The binder covered a mostly helical surface of a UPF0033 domain-containing protein from Psychrosphaera. This surface ran from a short loop across a hydrophobic patch of proline, leucine and valine to a polar, lysine-rich edge. The structures were modelled and the outcomes computed, so every effect on binding is a prediction rather than a measurement.

Target sequence: MNSVYQFDARGLTCPLAFVLVKQQLLKKSTKSFVLDDDITLKNFVSYLKSENISFEQSVQGSDFNVEILD

Starting binder, a 92-residue minibinder: NNHLRRMNARILKYLRHVRDSVNSLEQVLKDHKKYSKRQFRKVFYLLNDFVEDADEILAVPGLSKESRRLARRIKRKAKRLIKIAKRIIAAR

A model of the two together, with the target as the first chain:
């Protein structure tokens, strides 16, 4: 499935930000995310690893990008 | 059968995510001074989405007793939290 947009969770912190990104992944099949909260990034990455979901992450300034592979 | 079992396992896993999410949103509501009116609107919409999800799941044929009980518990809690979210939004 190809997604043409990125879910923007910048300005949101844990736990609200984490709930939102998980809901986007699980219900909306969103594959691209931008975050600016370290705790949310840590929790999201930990979740992806625990579910054996392939992803890439990168940093640009204070922004964290997460891309779901497959 | 295997299809029914796999479906119920997938549903239960999603319901556990929803339960955890509702519990997290309850903490957001308790700590409402730290959040903006716009953020509480997001909480309100998420909780309504979760009620809708619970209703859709409860209509699934062959739903396990465990999933039925959990979905009903989620729905009750989410509805209570929706009322709280409305009051917080209205007070802003």
């Amino acid at each position: 499935m190809n997604s043409v947009y990125q879910f923007d969770a910048r300005g949101l912190t844990c736990p609200l930000a984490f709930v939102l990104v998980k809901q986007q992944l699980l219900k909306k099949s969103t594959k691209s995310f931008v975050l600016d909260d370290d705790i949310t990034l840590k929790n999201f990455v930990s979740y992806l690893k625990s579910e054996n979901i392939s992803f890439e992450q990168s940093v640009q300034g204070s922004d964290f990008n997460v891309e779901i592979l497959d | 059968n295997n299809h029914l079992r796999r479906m119920n396992a997938r549903i239960l896993k999603y319901l556990r995510h929803v339960r955890d999410s509702v519990n997290s949103l309850e903490q957001v509501l308790k700590d409402h001074k730290k959040y903006s009116k716009r953020q509480f609107r997001k909480v309100f919409y998420l909780l309504n989405d979760f009620v809708e999800d619970a209703d859709e799941i409860l209509a699934v044929p062959g739903l396990s007793k465990e999933s039925r009980r959990l979905a009903r518990r989620i729905k009750r809690k989410a509805k209570r939290l929706i009322k709280i979210a409305k009051r917080i939004i209205a007070a802003r």

The binder met the target mainly through its first two helices. In each round, a script introduced mutations into the best design so far, and they were carried forward only if the variant was predicted to be better.

## Round 1: positions 28 and 38

A variant with isoleucine in place of Val28 and tyrosine in place of Arg38 showed essentially no change in predicted affinity. On the first helix, Ile28 kept valine's contact with target Pro15 and added target Leu16, while Tyr38 only grazed target Leu12. Binder Leu25 lost target Val19, possibly cancelling the gain. The starting design was retained.

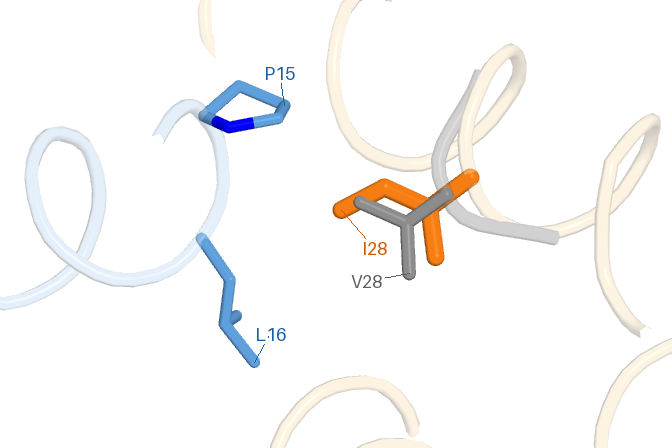
Isoleucine in place of Val28 near target Pro15 and Leu16, with the old side chain gray, the new one orange and target residues blue. Throughout, dashed lines are the polar contacts of just the one model drawn; the text follows the consensus of the predictions, so the two can differ.

## Round 2: positions 38 and 53

When tyrosine was introduced in place of Arg38 and methionine in place of Asp53, predicted binding declined sharply. No reliable complex was obtained. Asp53, on the second helix, had formed a salt bridge with target Lys27, which uncharged methionine cannot do. Since Tyr38 had been tolerated in round 1, this was the likelier cause.

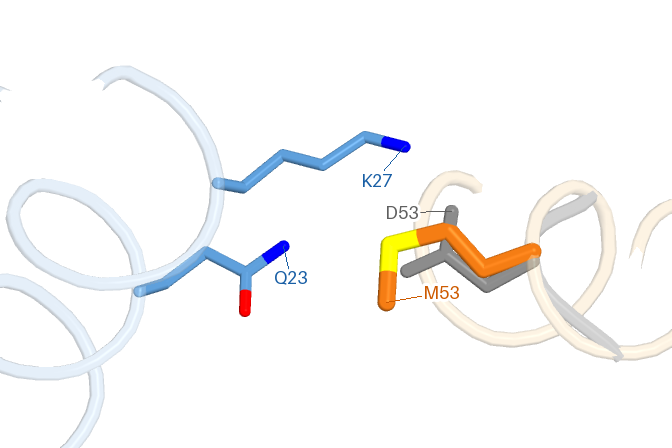
Methionine in place of Asp53, with target Gln23 and Lys27.

## Round 3: positions 14 and 28

With tryptophan in place of Tyr14 and threonine in place of Val28, predicted binding fell steeply. The binder could not be placed with certainty. Tryptophan lacks the hydroxyl available to Tyr14 for its hydrogen bond with target Gln23, and threonine puts a polar group where valine lay against target Pro15. Either could have been responsible.

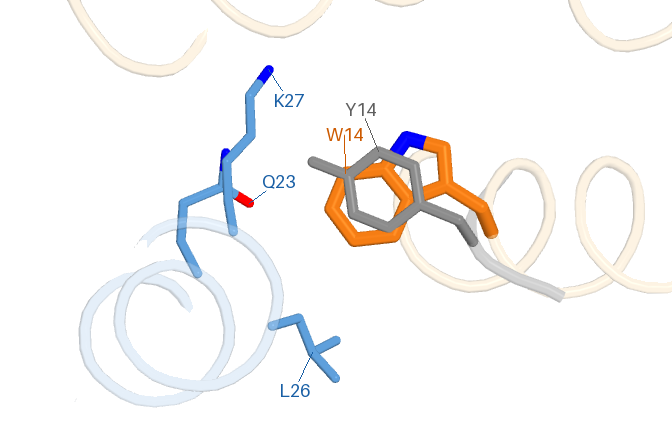
Tryptophan in place of Tyr14, with target Gln23, Leu26 and Lys27.

## Round 4: positions 39 and 46

Tyrosine in place of Gln39, with methionine in place of Leu46, left predicted affinity about the same. Tyr39 kept glutamine's contact with target Leu16, lost target Leu12 and hydrogen-bonded to the target backbone at Thr13 and Leu16. Met46, hydrophobic like leucine, still rested on target Val19, Leu20 and Gln23. That Gln23 gained contacts with binder Tyr14 and Asp49 but lost binder Phe50, suggesting an even trade.

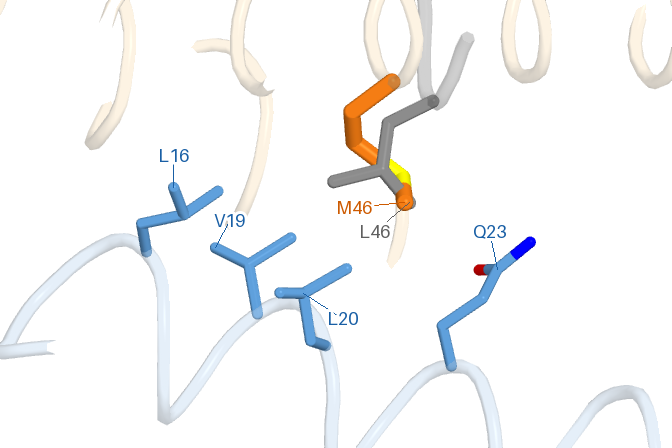
Methionine in place of Leu46, with target Leu16, Val19, Leu20 and Gln23.

## Round 5: positions 14 and 39

When the binder received asparagine in place of Tyr14 and phenylalanine in place of Gln39, modelled binding declined severely. No dependable binding position emerged. Asparagine may have been too short to reach target Gln23, and the phenylalanine side chain, unlike glutamine or tyrosine, cannot form hydrogen bonds beside the target's loop.

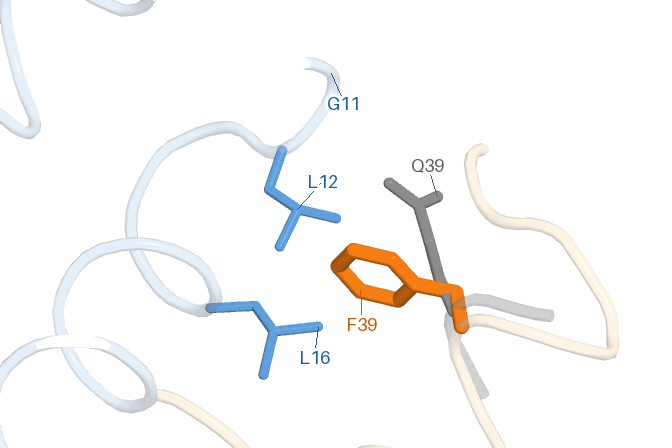
Phenylalanine in place of Gln39, with target Gly11, Leu12 and Leu16.

## Round 6: positions 25 and 50

With isoleucine in place of Leu25 and leucine in place of Phe50, predicted binding fell. The original residues had packed against target Val19 and Gln23, respectively, whereas their replacements hardly reached them. Both positions stayed hydrophobic, so shape and reach probably mattered.

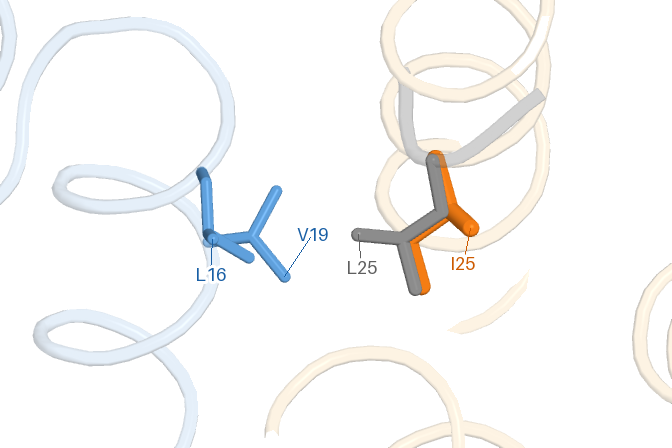
Isoleucine in place of Leu25, with target Leu16 and Val19.

## Round 7: positions 28 and 50

A variant with isoleucine in place of Val28 and tyrosine in place of Phe50 showed a large loss in predicted affinity. The modelled complex was too uncertain to interpret. Ile28 had been tolerated in round 1, so suspicion fell on Tyr50, whose added hydroxyl may not have fitted where phenylalanine met target Gln23.

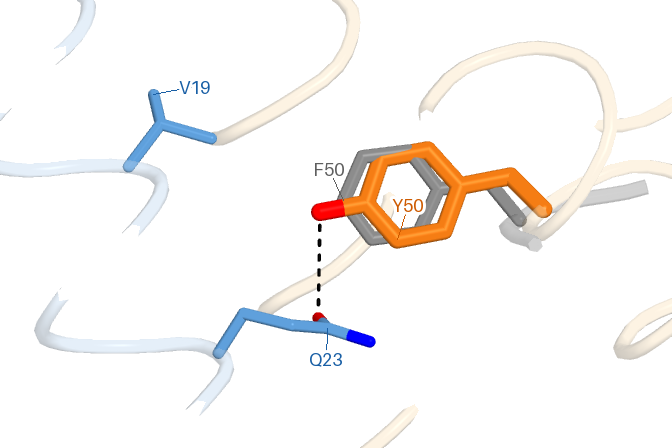
Tyrosine in place of Phe50, with target Val19 and Gln23.

## Round 8: positions 39 and 49

When aspartate was introduced in place of Gln39 and glutamate in place of Asp49, predicted binding improved greatly. Asp49 had made no stable contact, but glutamate, one carbon longer, packed against and hydrogen-bonded to target Gln23 and formed a salt bridge with target Lys28. Asp39 kept target Leu16 and gave up target Leu12. Glutamate's reach offered the clearest explanation, although the mutations were not tested separately. Both were carried forward in the new best design so far.

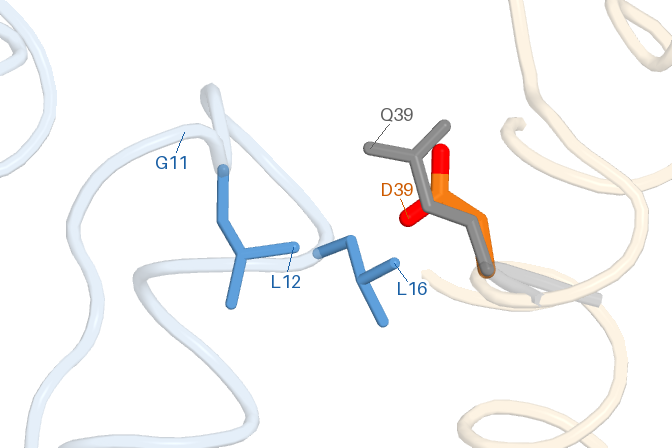
Aspartate in place of Gln39, with target Gly11, Leu12 and Leu16.

## Round 9: positions 17 and 55

With glutamate in place of His17 and glutamate in place of Asp55, predicted binding rose. His17 had packed against target Lys22 and Leu26 and hydrogen-bonded to target Gln23. Glu17 exchanged that bond for a salt bridge and a backbone hydrogen bond with target Lys22, and lay against target Leu26 and Tyr47. The charge pairing plausibly outweighed repulsion from nearby target Glu51.

Position 55 had no lasting contact before or after. Elsewhere, binder Val28 gained target Leu16 and binder Lys42 gained target Leu20. Both mutations were kept, and this variant became the best design so far.

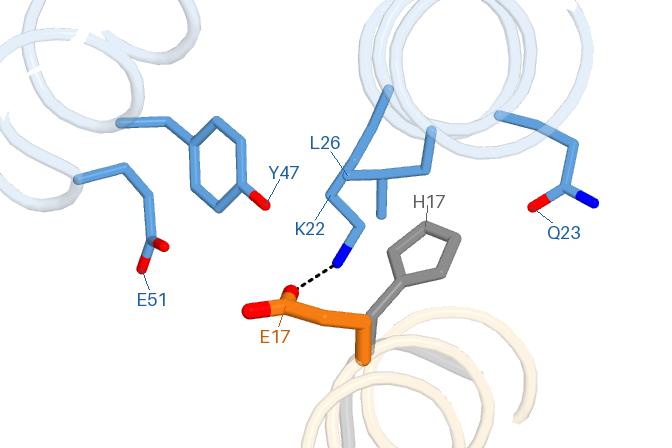
Glutamate in place of His17, with target Lys22, Gln23, Leu26, Tyr47 and Glu51.

## Round 10: positions 35 and 42

Aspartate in place of Tyr35, with methionine in place of Lys42, gave a large loss in predicted affinity. Tyr35, in the loop between the binder's helices, had covered target Leu16, which the small, charged aspartate failed to engage. Met42 kept target Leu20 but shifted from target Leu12 to Leu16. Binder Val28 and Leu46 also lost hydrophobic contacts and binder Tyr14 its hydrogen bond, suggesting a wider loosening.

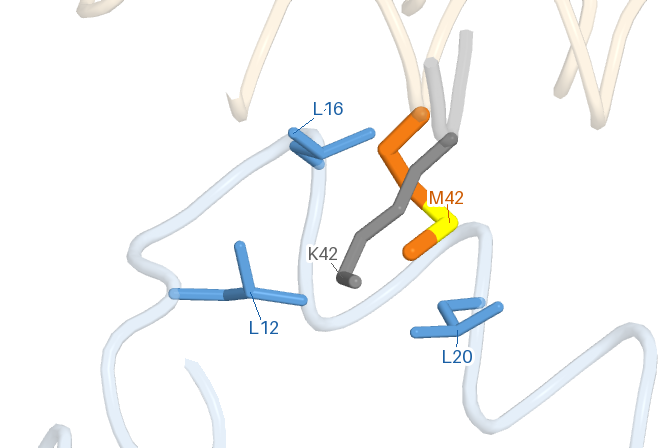
Methionine in place of Lys42, with target Leu12, Leu16 and Leu20.

## Round 11: positions 13 and 39

When tyrosine was introduced in place of Lys13 and threonine in place of Asp39, predicted binding declined sharply. Tyr13 hydrogen-bonded to target Tyr47 and Glu51 but could not reproduce lysine's salt bridge with the latter. Thr39 still met target Leu16, while binder Tyr14 lost its bond to target Gln23. Neutral hydrogen bonds may have been a poor substitute for the charge pair.

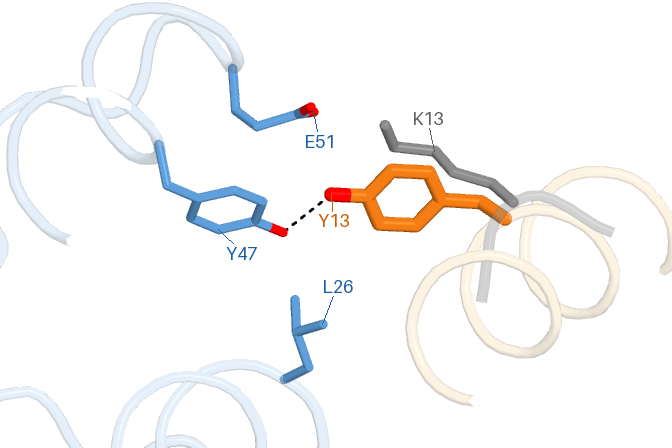
Tyrosine in place of Lys13, with target Leu26, Tyr47 and Glu51.

## Round 12: positions 39 and 56

With asparagine in place of Asp39 and glutamine in place of Glu56, computed binding fell. Asn39 kept target Leu16, previously unengaged position 56 brushed target Lys27, and binder Lys42 lost target Leu20. These small shifts explained little, but each mutation removed a negative charge, which may have reduced attraction to a lysine-rich surface.

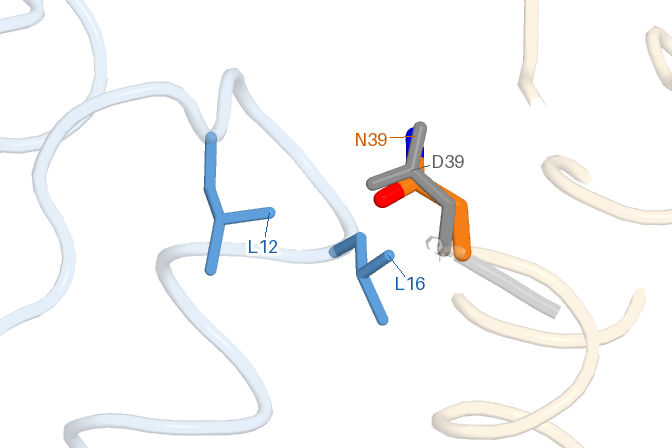
Asparagine in place of Asp39, with target Leu12 and Leu16.

## Round 13: positions 28 and 46

A variant with methionine in place of Val28 and phenylalanine in place of Leu46 showed a large drop in predicted affinity. Met28 preserved valine's contacts with target Pro15 and Leu16, while Phe46 traded target Gln23 for Leu16. Binder Leu25, Lys42 and Val43 each lost a hydrophobic partner. Despite new contacts with target Thr13, the bulkier residues appeared to disturb the surrounding fit.

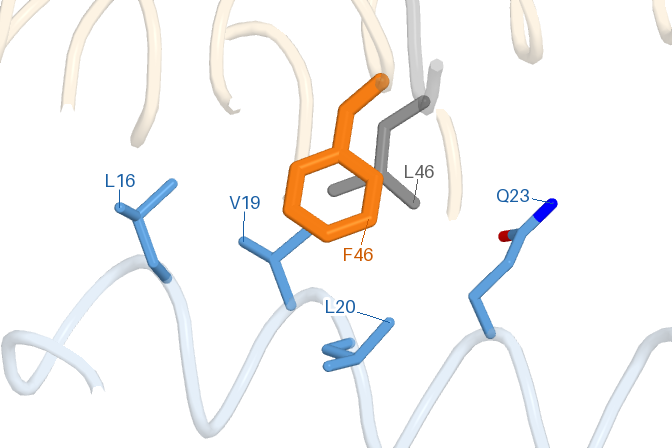
Phenylalanine in place of Leu46, with target Leu16, Val19, Leu20 and Gln23.

## Round 14: positions 14 and 49

When the binder received tryptophan in place of Tyr14 and glycine in place of Glu49, predicted binding declined steeply. Trp14 kept tyrosine's packing against target Leu26, but both positions lost their hydrogen bonds to target Gln23, and the salt bridge to target Lys28 disappeared. Binder Phe50 also left target Gln23. These losses probably accounted for the decline, and glycine may have weakened the helix too.

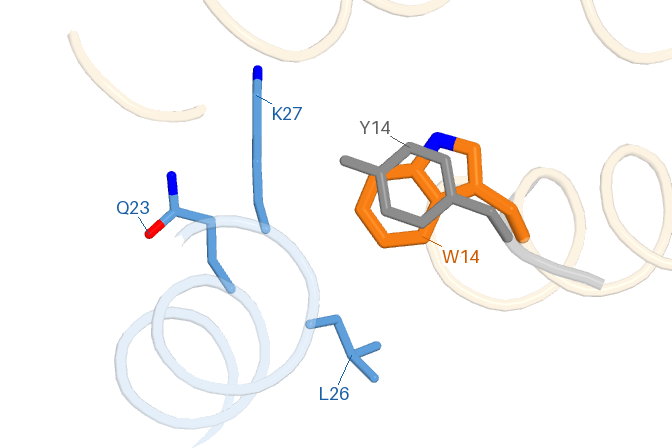
Tryptophan in place of Tyr14, with target Gln23, Leu26 and Lys27.

## Round 15: positions 17 and 39

With aspartate in place of Glu17 and lysine in place of Asp39, predicted binding fell far below that of the best design so far. The shorter Asp17 kept the salt bridge to target Lys22 and hydrogen-bonded to target Tyr47, but lost the backbone bond and target Leu26. Lys39 reached target Leu12 and the backbone of target Gly11, while binder Lys42 and Val43 lost their leucine contacts. Reduced reach and reversed charge were both plausible causes.

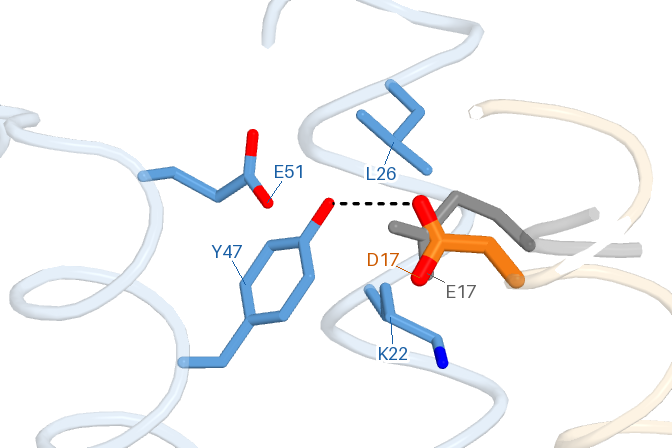
Aspartate in place of Glu17, with target Lys22, Leu26, Tyr47 and Glu51.

## Round 16: positions 31 and 49

Glutamate in place of Asp31, with aspartate in place of Glu49, gave a loss in predicted affinity. Position 31 made no persistent contact in either form. Returning position 49 to aspartate removed its interactions with target Gln23 and Lys28, supporting the inference from round 8 that side-chain length mattered there.

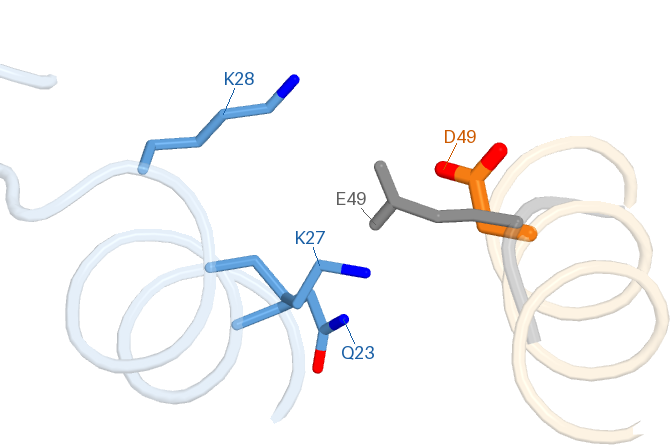
Aspartate in place of Glu49, with target Gln23, Lys27 and Lys28.

## Round 17: positions 17 and 43

When phenylalanine was introduced in place of Glu17 and alanine in place of Val43, modelled binding declined severely. Phe17 lay against target Lys22, Gln23 and Leu26 without glutamate's salt bridge or hydrogen bond. Ala43 scarcely reached target Leu16, against which valine had packed. The variant thus gave up both polar and hydrophobic contacts, and either loss could have dominated.

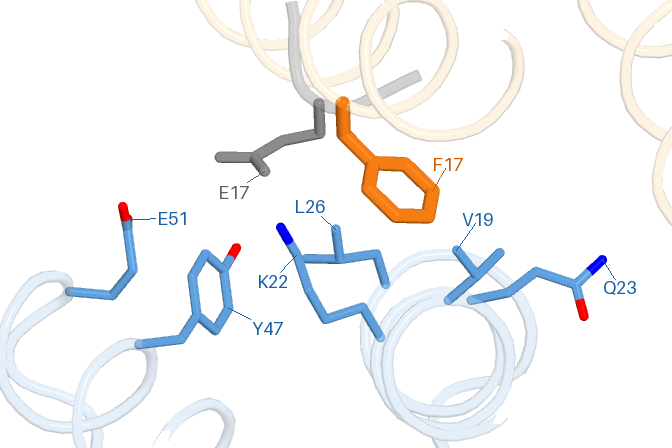
Phenylalanine in place of Glu17, with target Val19, Lys22, Gln23, Leu26, Tyr47 and Glu51.

## Round 18: positions 35 and 46

With tryptophan in place of Tyr35 and methionine in place of Leu46, predicted binding fell. Trp35 extended the contact with target Leu16 to target Cys14 and Pro15. However, Met46 lost target Val19, which it had retained in round 4, and binder Lys42 lost target Leu20. Added contact at the edge apparently did not offset looser central packing.

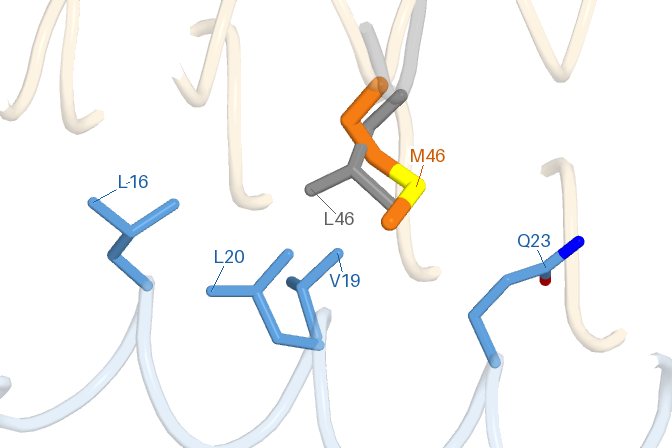
Methionine in place of Leu46, with target Leu16, Val19, Leu20 and Gln23.

## Round 19: positions 21 and 42

A variant with glutamate in place of Ser21 and phenylalanine in place of Lys42 showed a large loss in predicted affinity. Glu21 kept serine's contact with target Val19 and formed a salt bridge with target Lys22, while Phe42 added target Leu16 to lysine's contacts. However, binder Glu17 lost its backbone bond and target Leu26, and binder Tyr14 its bond to target Gln23. The larger residues may have displaced these established interactions.

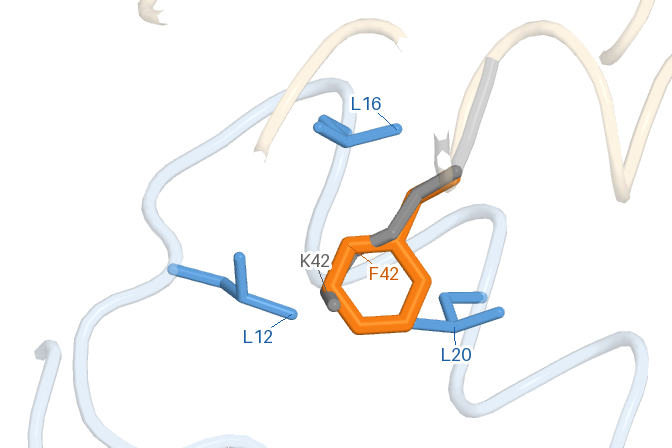
Phenylalanine in place of Lys42, with target Leu12, Leu16 and Leu20.

## The final design and the target's preferences

The best design overall came from round 9 and carried Glu17, Asp39, Glu49 and Glu55. Its interface was modelled with confidence, and its predicted binding was far better than that of the starting design.

Final binder: NNHLRRMNARILKYLREVRDSVNSLEQVLKDHKKYSKRDFRKVFYLLNEFVEDAEEILAVPGLSKESRRLARRIKRKAKRLIKIAKRIIAAR

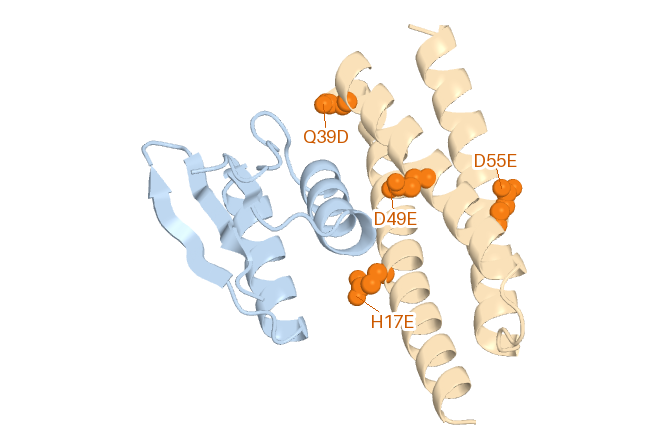
The final complex, with the target pale blue, the binder pale orange and side chains that differ from the start as orange spheres.

Because mutations were made in pairs, preferences at single positions remained inferences. On the hydrophobic patch formed by target Pro15, Leu16, Val19 and Leu20, the predictions favored closely fitting side chains: binder Leu25, Val28, Val43 and Leu46, flanked by the small Ser21, the aromatic Tyr35 and the long Lys42. Aspartate was favored at binder position 39, although its contacts did not show why.

On the polar edge, the predictions favored complementary charges with enough reach: binder Glu17 for target Lys22, binder Glu49 for target Lys28, binder Asp53 for target Lys27 and binder Lys13 for target Glu51. Target Gln23 was best served by hydrogen bonds from binder Tyr14 and Glu49 and packing from binder Leu46 and Phe50.

The predictions argued against neutralizing these charge pairs, shortening either interface glutamate, replacing binder Tyr14 or Phe50, and crowding the hydrophobic patch with larger residues whose new contacts came at the expense of existing ones.